A binder for this site on a bacterial MmcQ/YjbR family DNA-binding protein has to meet mixed chemistry. Helices present nonpolar side chains among hydroxyl, amide and carboxylate groups, while neighbouring loops carry positive charge. Covering the nonpolar surface also risks stripping water from polar groups that then need new partners.

Target sequence: MADTSQRERITQYIQDTYGTQAEYLWADSPGNAIFRHSASKKWYAALMCVLPEKLGLTGEEALDVMDIKCSTIMIGSLLSTKGFLPAYHMNKNHWISIVLDNSVSDDQIIPLLELSYDCVAPKRRKKSSQPVKA

Starting nanobody sequence: QVQLQESGGGLEQPGGSLRLSCATSGVTSNFQLLGWYRQAPGKQRELVATFVLVDIPQYADFVEGRFTISRDNAKNTVYLQMNGLRPEDTAVYYCHALRFYRSSRRFEEYWGQGTQVTVSS

This is the structural model for those sequences.
Amino acid sequence: MADTSQRERITQYIQDTYGTQAEYLWADSPGNAIFRHSASKKWYAALMCVLPEKLGLTGEEALDVMDIKCSTIMIGSLLSTKGFLPAYHMNKNHWISIVLDNSVSDDQIIPLLELSYDCVAPKRRKKSSQPVKA
Amino acid sequence: QVQLQESGGGLEQPGGSLRLSCATSGVTSNFQLLGWYRQAPGKQRELVATFVLVDIPQYADFVEGRFTISRDNAKNTVYLQMNGLRPEDTAVYYCHALRFYRSSRRFEEYWGQGTQVTVSS
Repeated sequence: MADTSQRERITQYIQDTYGTQAEYLWADSPGNAIFRHSASKKWYAALMCVLPEKLGLTGEEALDVMDIKCSTIMIGSLLSTKGFLPAYHMNKNHWISIVLDNSVSDDQIIPLLELSYDCVAPKRRKKSSQPVKA
Repeated sequence: QVQLQESGGGLEQPGGSLRLSCATSGVTSNFQLLGWYRQAPGKQRELVATFVLVDIPQYADFVEGRFTISRDNAKNTVYLQMNGLRPEDTAVYYCHALRFYRSSRRFEEYWGQGTQVTVSS
């Protein structure tokens, strides 16, 4: 089996788990994709290919980067850890960037991605919630 | 109403060890973050170690393998085992938890009162 990139694995996870497809909203940036929650229509992830200098890093080769929605408090806890950066392009108070070079494992990324998805899900209405039918 | 209570701080010599404990009034698996920060005099509070989403430990770079975060779910307690202590580890150590409430889509942050760790020079 050929090795797949971390970007490809995470993209496949998103499609398999949430059933959402990448949306390519910028003609001049055709590799940049976003994923939105189907019910709320809010974005929960973006995948981009970014030159290291735009991330404050050294190097010549573009990096795969995923932005996810993240609380300001969790951002503060994560930024001290390798592979997490202040959000590229997105609001740095509510988003964080993850470099998809395997420095952050899939097992670490997936729960953070799932929390981002939950953060943009529609609020549960207590009065409208009903027991599941038997 | 999550409450956090630290214990286990004290005075140590360089190279020594301490184990910090944080008892929580909540179920530890409900926290998106559960771990430890520290604050030295005149410095800002900084992350030491935390569990992210229950079972994924994250450590600040300065830990350099010297500290280990762990938990005991039966006691709703998180621990920080601190080995190879250095004078620059001197600080008040705070237990910290973050909980996401799905119905309101709101995060709530909880802090303990802190426990002093002092490493003599």

Numbering is sequential along each chain and follows no antibody scheme. Every structure and outcome here comes from computation, with no assay behind it. Each candidate is built on, and compared with, the best design so far, called the working design. Mutations always belong to the binder.

## Candidate 1: L33Q

Incorporating L33Q is predicted to boost affinity greatly. In CDR1, leucine lies against target M74, whereas glutamine hydrogen-bonds to target S77, and binder L53 also gains contact with M74. The amide probably satisfies the serine hydroxyl while leaving the methionine covered. This candidate becomes the working design.

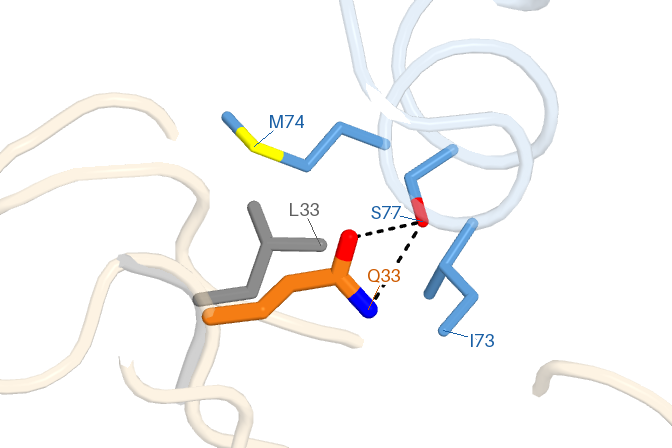
L33Q beside target I73, M74 and S77, with the old side chain gray, the new one orange and target residues blue. The close-ups each come from a single predicted structure, whose polar contacts are dashed; a bond that most other predictions lack is treated as absent in the text.

## Candidate 2: V52D/F100V

Assuming the binder acquires V52D/F100V, the modelled complex is far less stable. V52 in CDR2 had rested on target L78, and F100 in CDR3 on target L115, D118 and C119, but no reliable binding pose now emerges. Either a charge beside leucine or the missing ring could be responsible.

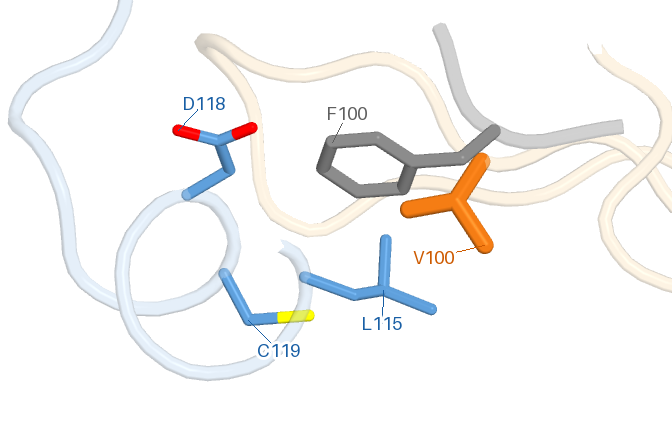
F100V, overlaid on the earlier pose, with target L115, D118 and C119.

## Candidate 3: L53F/Q58G/F100K

With L53F/Q58G/F100K in place, the binder is predicted to fall far short of the working design. The model cannot place it confidently. Phenylalanine may crowd target M74, P111 and L112, glycine cannot make Q58's hydrogen bond to target T81, and lysine brings charge toward target L115. Their separate costs are unknown.

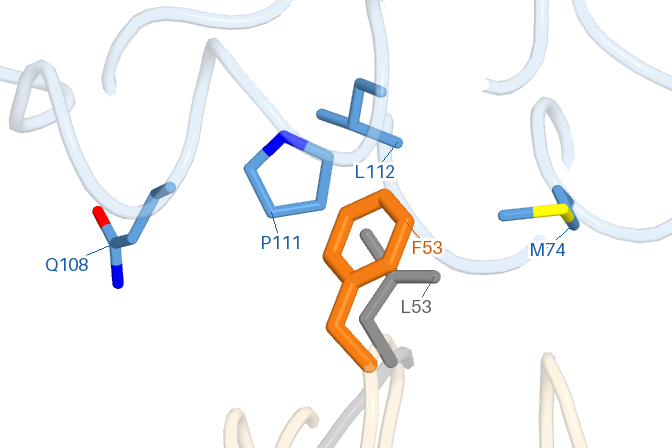
L53F, overlaid on the earlier pose, with target M74, Q108, P111 and L112.

## Candidate 4: L53V/Q58V

Were the binder to take on L53V/Q58V, the expected result would be improved binding. In CDR2, V53 keeps target P111 and L112 but releases M74. V58 keeps target S77 while giving up L78 and the hydrogen bond to T81. Compact side chains may seat the loop more easily, although the contacts alone do not explain the gain. Both mutations are carried forward.

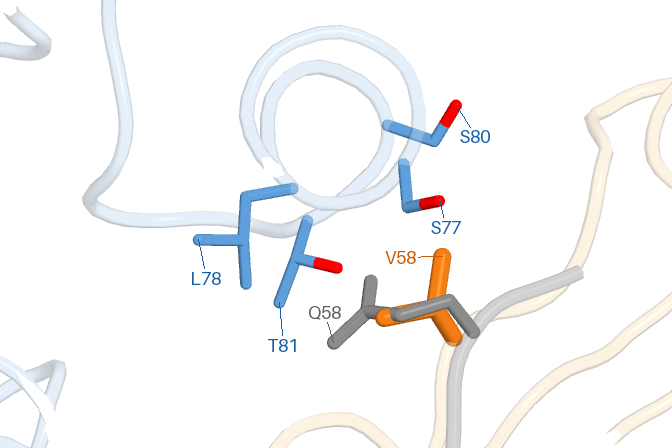
Q58V with target S77, L78, S80 and T81.

## Candidate 5: V53T/F100Y

With V53T/F100Y, the predicted association deteriorates. T53 still touches target P111 and L112, but Y100 loses target C119, and binder F107 loses both L115 and C119. Each mutation adds a hydroxyl near largely nonpolar surface, which may carry a desolvation cost.

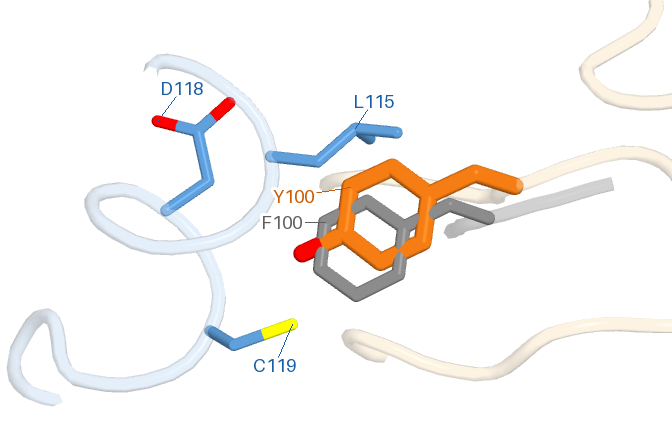
F100Y with target L115, D118 and C119.

## Candidate 6: I56F/E109F

Incorporating I56F/E109F is predicted to reduce affinity sharply. In CDR2, F56 keeps target Q108 but trades L112 for T81 and F84, while F109 in CDR3 stays on target I73. New hydrogen bonds to target S80 and C119 do not compensate. The rings may be too bulky, though neither is tested alone.

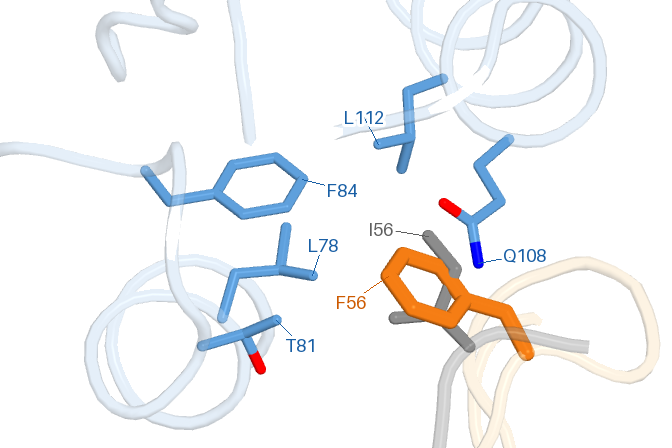
I56F with target L78, T81, F84, Q108 and L112.

## Candidate 7: Q32I/V52K/R105M

Assuming the binder acquires Q32I/V52K/R105M, the computed complex is much less stable, with no dependable pose. Q32 had touched target M74 and L115, V52 had covered L78, and R105 had hydrogen-bonded to the backbone of A121. A second charged replacement at 52 again accompanies a large loss, suggesting, without proving, that L78 needs a nonpolar neighbour.

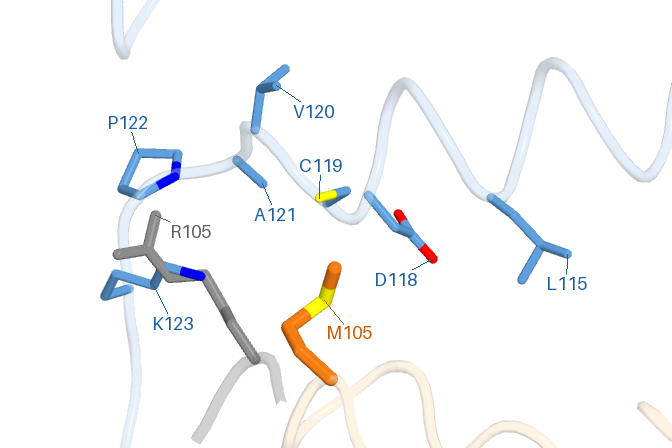
R105M with target L115 and the stretch from D118 to K123.

## Candidate 8: F100P

With F100P in place, the binder is expected to underperform the working design badly. No convincing pose remains, and here a single mutation is responsible. Proline cannot span target L115, D118 and C119 as the aromatic ring does, and it may also distort the CDR3 backbone.

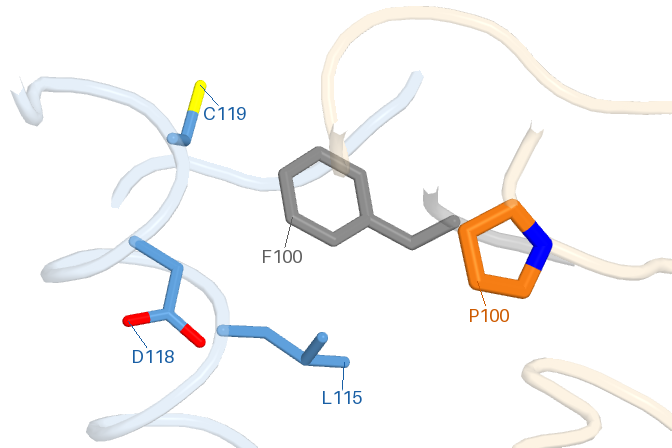
F100P with target L115, D118 and C119.

## Candidate 9: L98I/F100Y

Were the binder to take on L98I/F100Y, a large loss of binding would be predicted. In CDR3, I98 still meets target I73 and M74, and Y100 hydrogen-bonds to target D118 but leaves C119. Binder Q32 loses target L115, and binder L47 and V58 lose S77. The interface appears to shift, and the new bond does not make up for it.

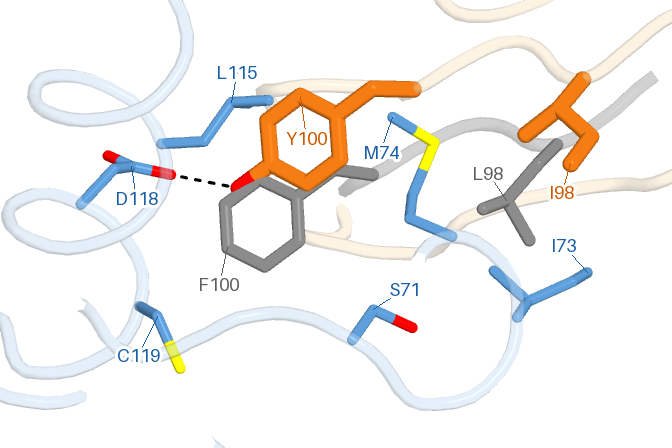
L98I/F100Y with target S71, I73, M74, L115, D118 and C119.

## Candidate 10: V58F/Y59E/L98P

With V58F/Y59E/L98P, the modelled association deteriorates severely and the pose becomes uncertain. V58 had contacted target S77, Y59 had grazed S80, and L98 had covered I73 and M74. Proline plausibly removes that cover, but the added bulk and charge in CDR2 could also contribute.

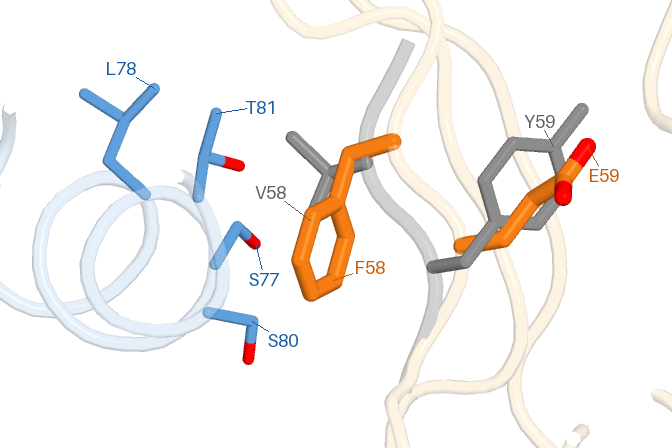
V58F/Y59E, overlaid on the earlier pose, with target S77, L78, S80 and T81.

## Candidate 11: D55N/L98T/S103G

Incorporating D55N/L98T/S103G is expected to lower affinity greatly. The binder adopts a different pose, in which none of the three residues keeps a consistent contact. D55 and S103 had only brushed the target, so losing leucine from target I73 and M74 is the likeliest cause.

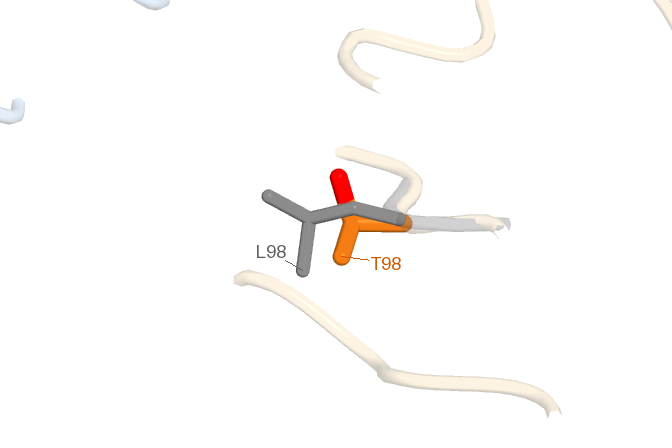
L98T, with the old binder overlaid on the new pose and no target residue near enough to draw.

## Candidate 12: D55V/S104T/E108I

Assuming the binder acquires D55V/S104T/E108I, the predicted complex is more stable. In CDR2, D55 had hardly reached target Q108, whereas V55 rests against it and hydrogen-bonds to it through the binder backbone. In CDR3, position 104 still only skims target K123, and position 108 remains without steady contact. The contacts point to V55, though it is not isolated. All three mutations enter the working design.

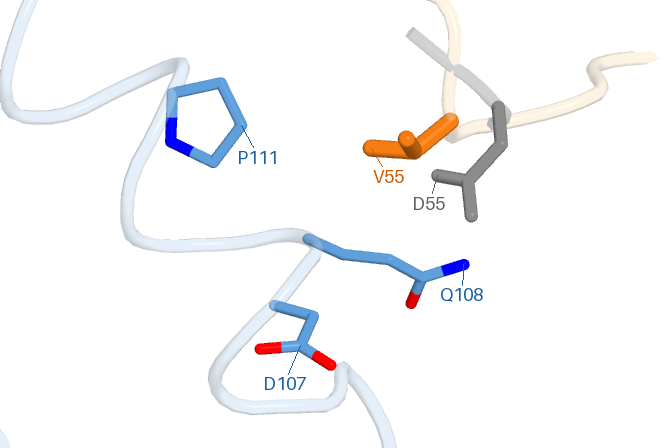
D55V with target D107, Q108 and P111.

## Candidate 13: R105K

With R105K in place, the binder is predicted to match the working design. Lysine preserves the hydrogen bond to the backbone of target A121 and the contact with K123, and adds a bond to the backbone of C119. It also remains a positive charge near target K42. The extra bond brings no evident benefit, and R105 is kept.

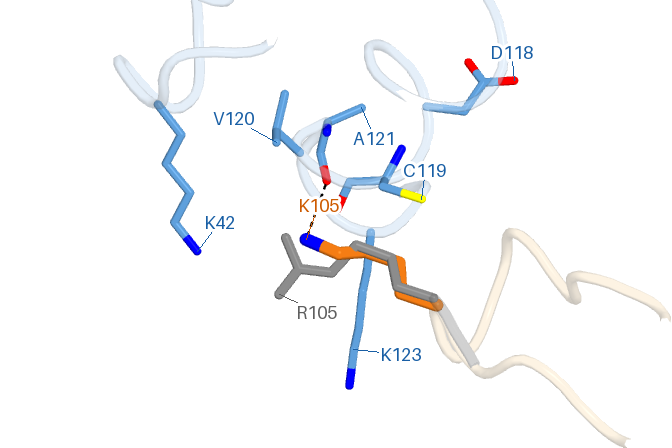
R105K with target K42, D118, C119, V120, A121 and K123.

## Candidate 14: S103R/R105G

Were the binder to take on S103R/R105G, no real change in binding would be expected. R103 merely brushes target K123, R124 and R125, G105 makes no lasting contact, and binder R102 leaves R124. Relief of repulsion between positive charges may offset the lost contacts, or this edge may simply contribute little. Neither mutation is retained.

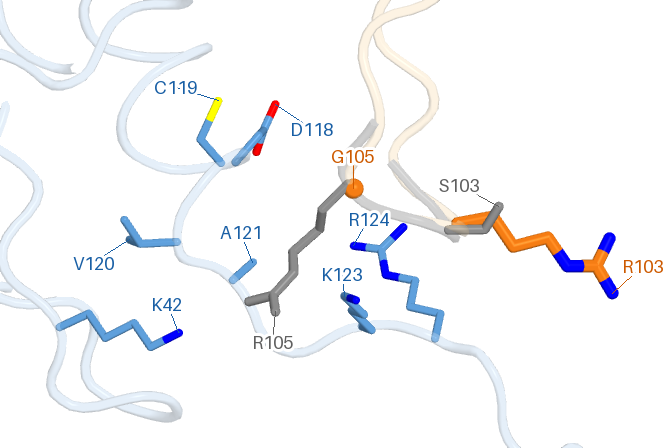
S103R/R105G with target K42, D118, C119, V120, A121, K123 and R124.

## Candidate 15: T104D/F107N

With T104D/F107N, the predicted association holds. D104 stays at the fringe of target K123. N107 gives up the ring's contacts with target L115 and C119 and scarcely reaches S71. This CDR3 phenylalanine therefore looks dispensable, perhaps because F100 covers the same patch. The working design is unchanged.

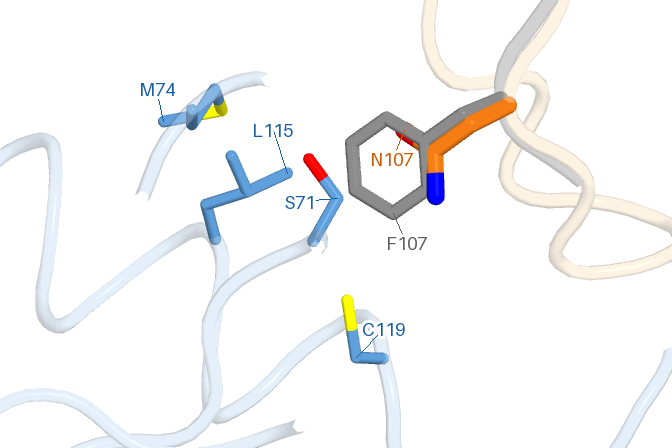
F107N with target S71, M74, L115 and C119.

## Candidate 16: I56A/P57K/L98K

Incorporating I56A/P57K/L98K is predicted to weaken binding markedly. In an altered pose, A56 touches target S77 and L78 but loses Q108 and L112. K57, replacing a proline that grazed Q108, bonds to S77 through its backbone, and K98 leaves target I73 and M74. Lost nonpolar packing in both loops is a plausible explanation.

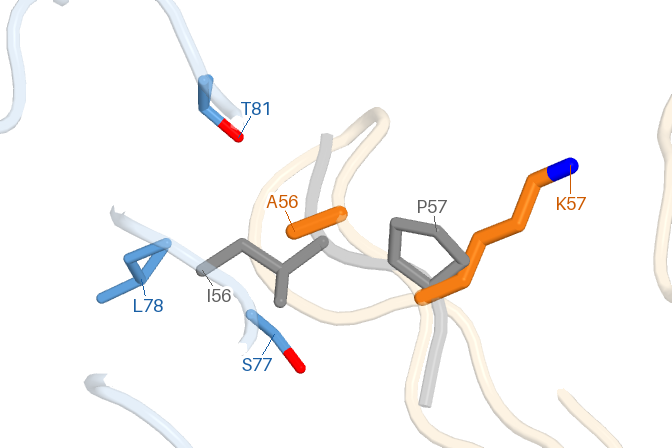
I56A/P57K, with the old binder overlaid on the new pose, beside target S77, L78 and T81.

## Candidate 17: V52I/S103I

Assuming the binder acquires V52I/S103I, the modelled complex is about as stable as before. I52 keeps target L78 and adds M74, but binder Q33, I56 and V58 lose M74, L78 and S77, respectively. I103 only skims target K123. The larger side chain at 52 seems to redistribute packing, and the pair is not adopted.

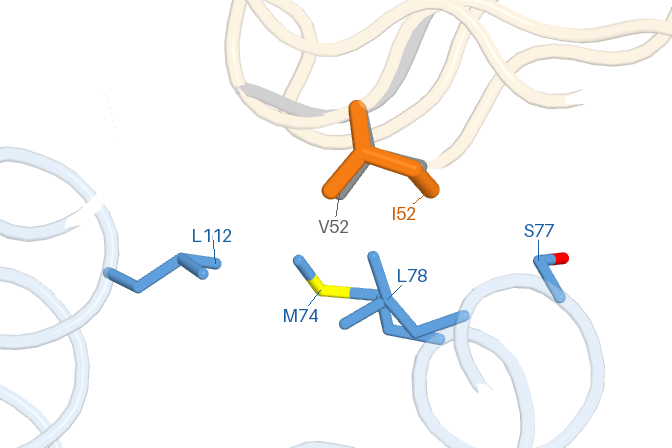
V52I with target M74, S77, L78 and L112.

## The resulting design

The best design overall is candidate 12, which carries L33Q/L53V/D55V/Q58V/S104T/E108I. It has a confidently modelled interface and is predicted to bind far better than the starting nanobody.

Final sequence: QVQLQESGGGLEQPGGSLRLSCATSGVTSNFQQLGWYRQAPGKQRELVATFVVVVIPVYADFVEGRFTISRDNAKNTVYLQMNGLRPEDTAVYYCHALRFYRSTRRFIEYWGQGTQVTVSS

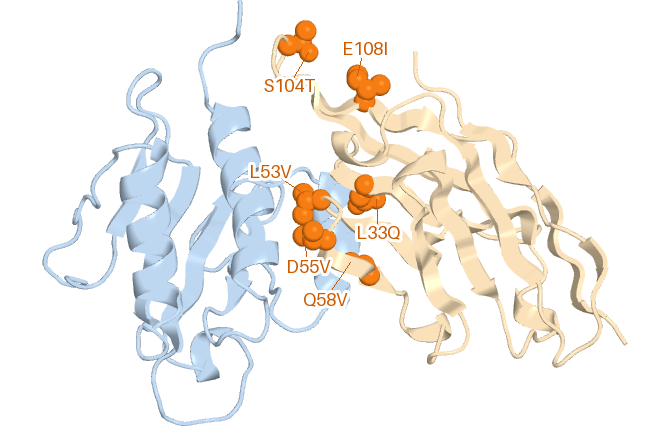
The whole final complex, with the target pale blue, the binder pale orange and side chains that differ from the start as orange spheres.

The predictions favor a binder that covers the target's nonpolar helical surface and offers a polar partner to S77. Glutamine at binder position 33 supplies that partner, in the only gain traced to a single mutation. In CDR3, the preferred residues are leucine at 98, against target I73 and M74, and phenylalanine at 100, against target L115, D118 and C119. Every candidate altering either fares worse, although only F100P is tested alone.

In CDR2, the predictions favor modest aliphatic side chains: valine or isoleucine at 52 for target L78, valine at 53 for P111 and L112, valine at 55 for Q108, isoleucine at 56 for L78, Q108 and L112, and valine at 58 for S77. Binder positions 103 to 105 and 107 tolerate varied chemistry. On evidence drawn mostly from combined mutations, the changes to avoid are charge at 52, 98 or 100, proline at 98 or 100, aromatic bulk at 53, 56 or 58, and tyrosine at 100, even when it gains a hydrogen bond.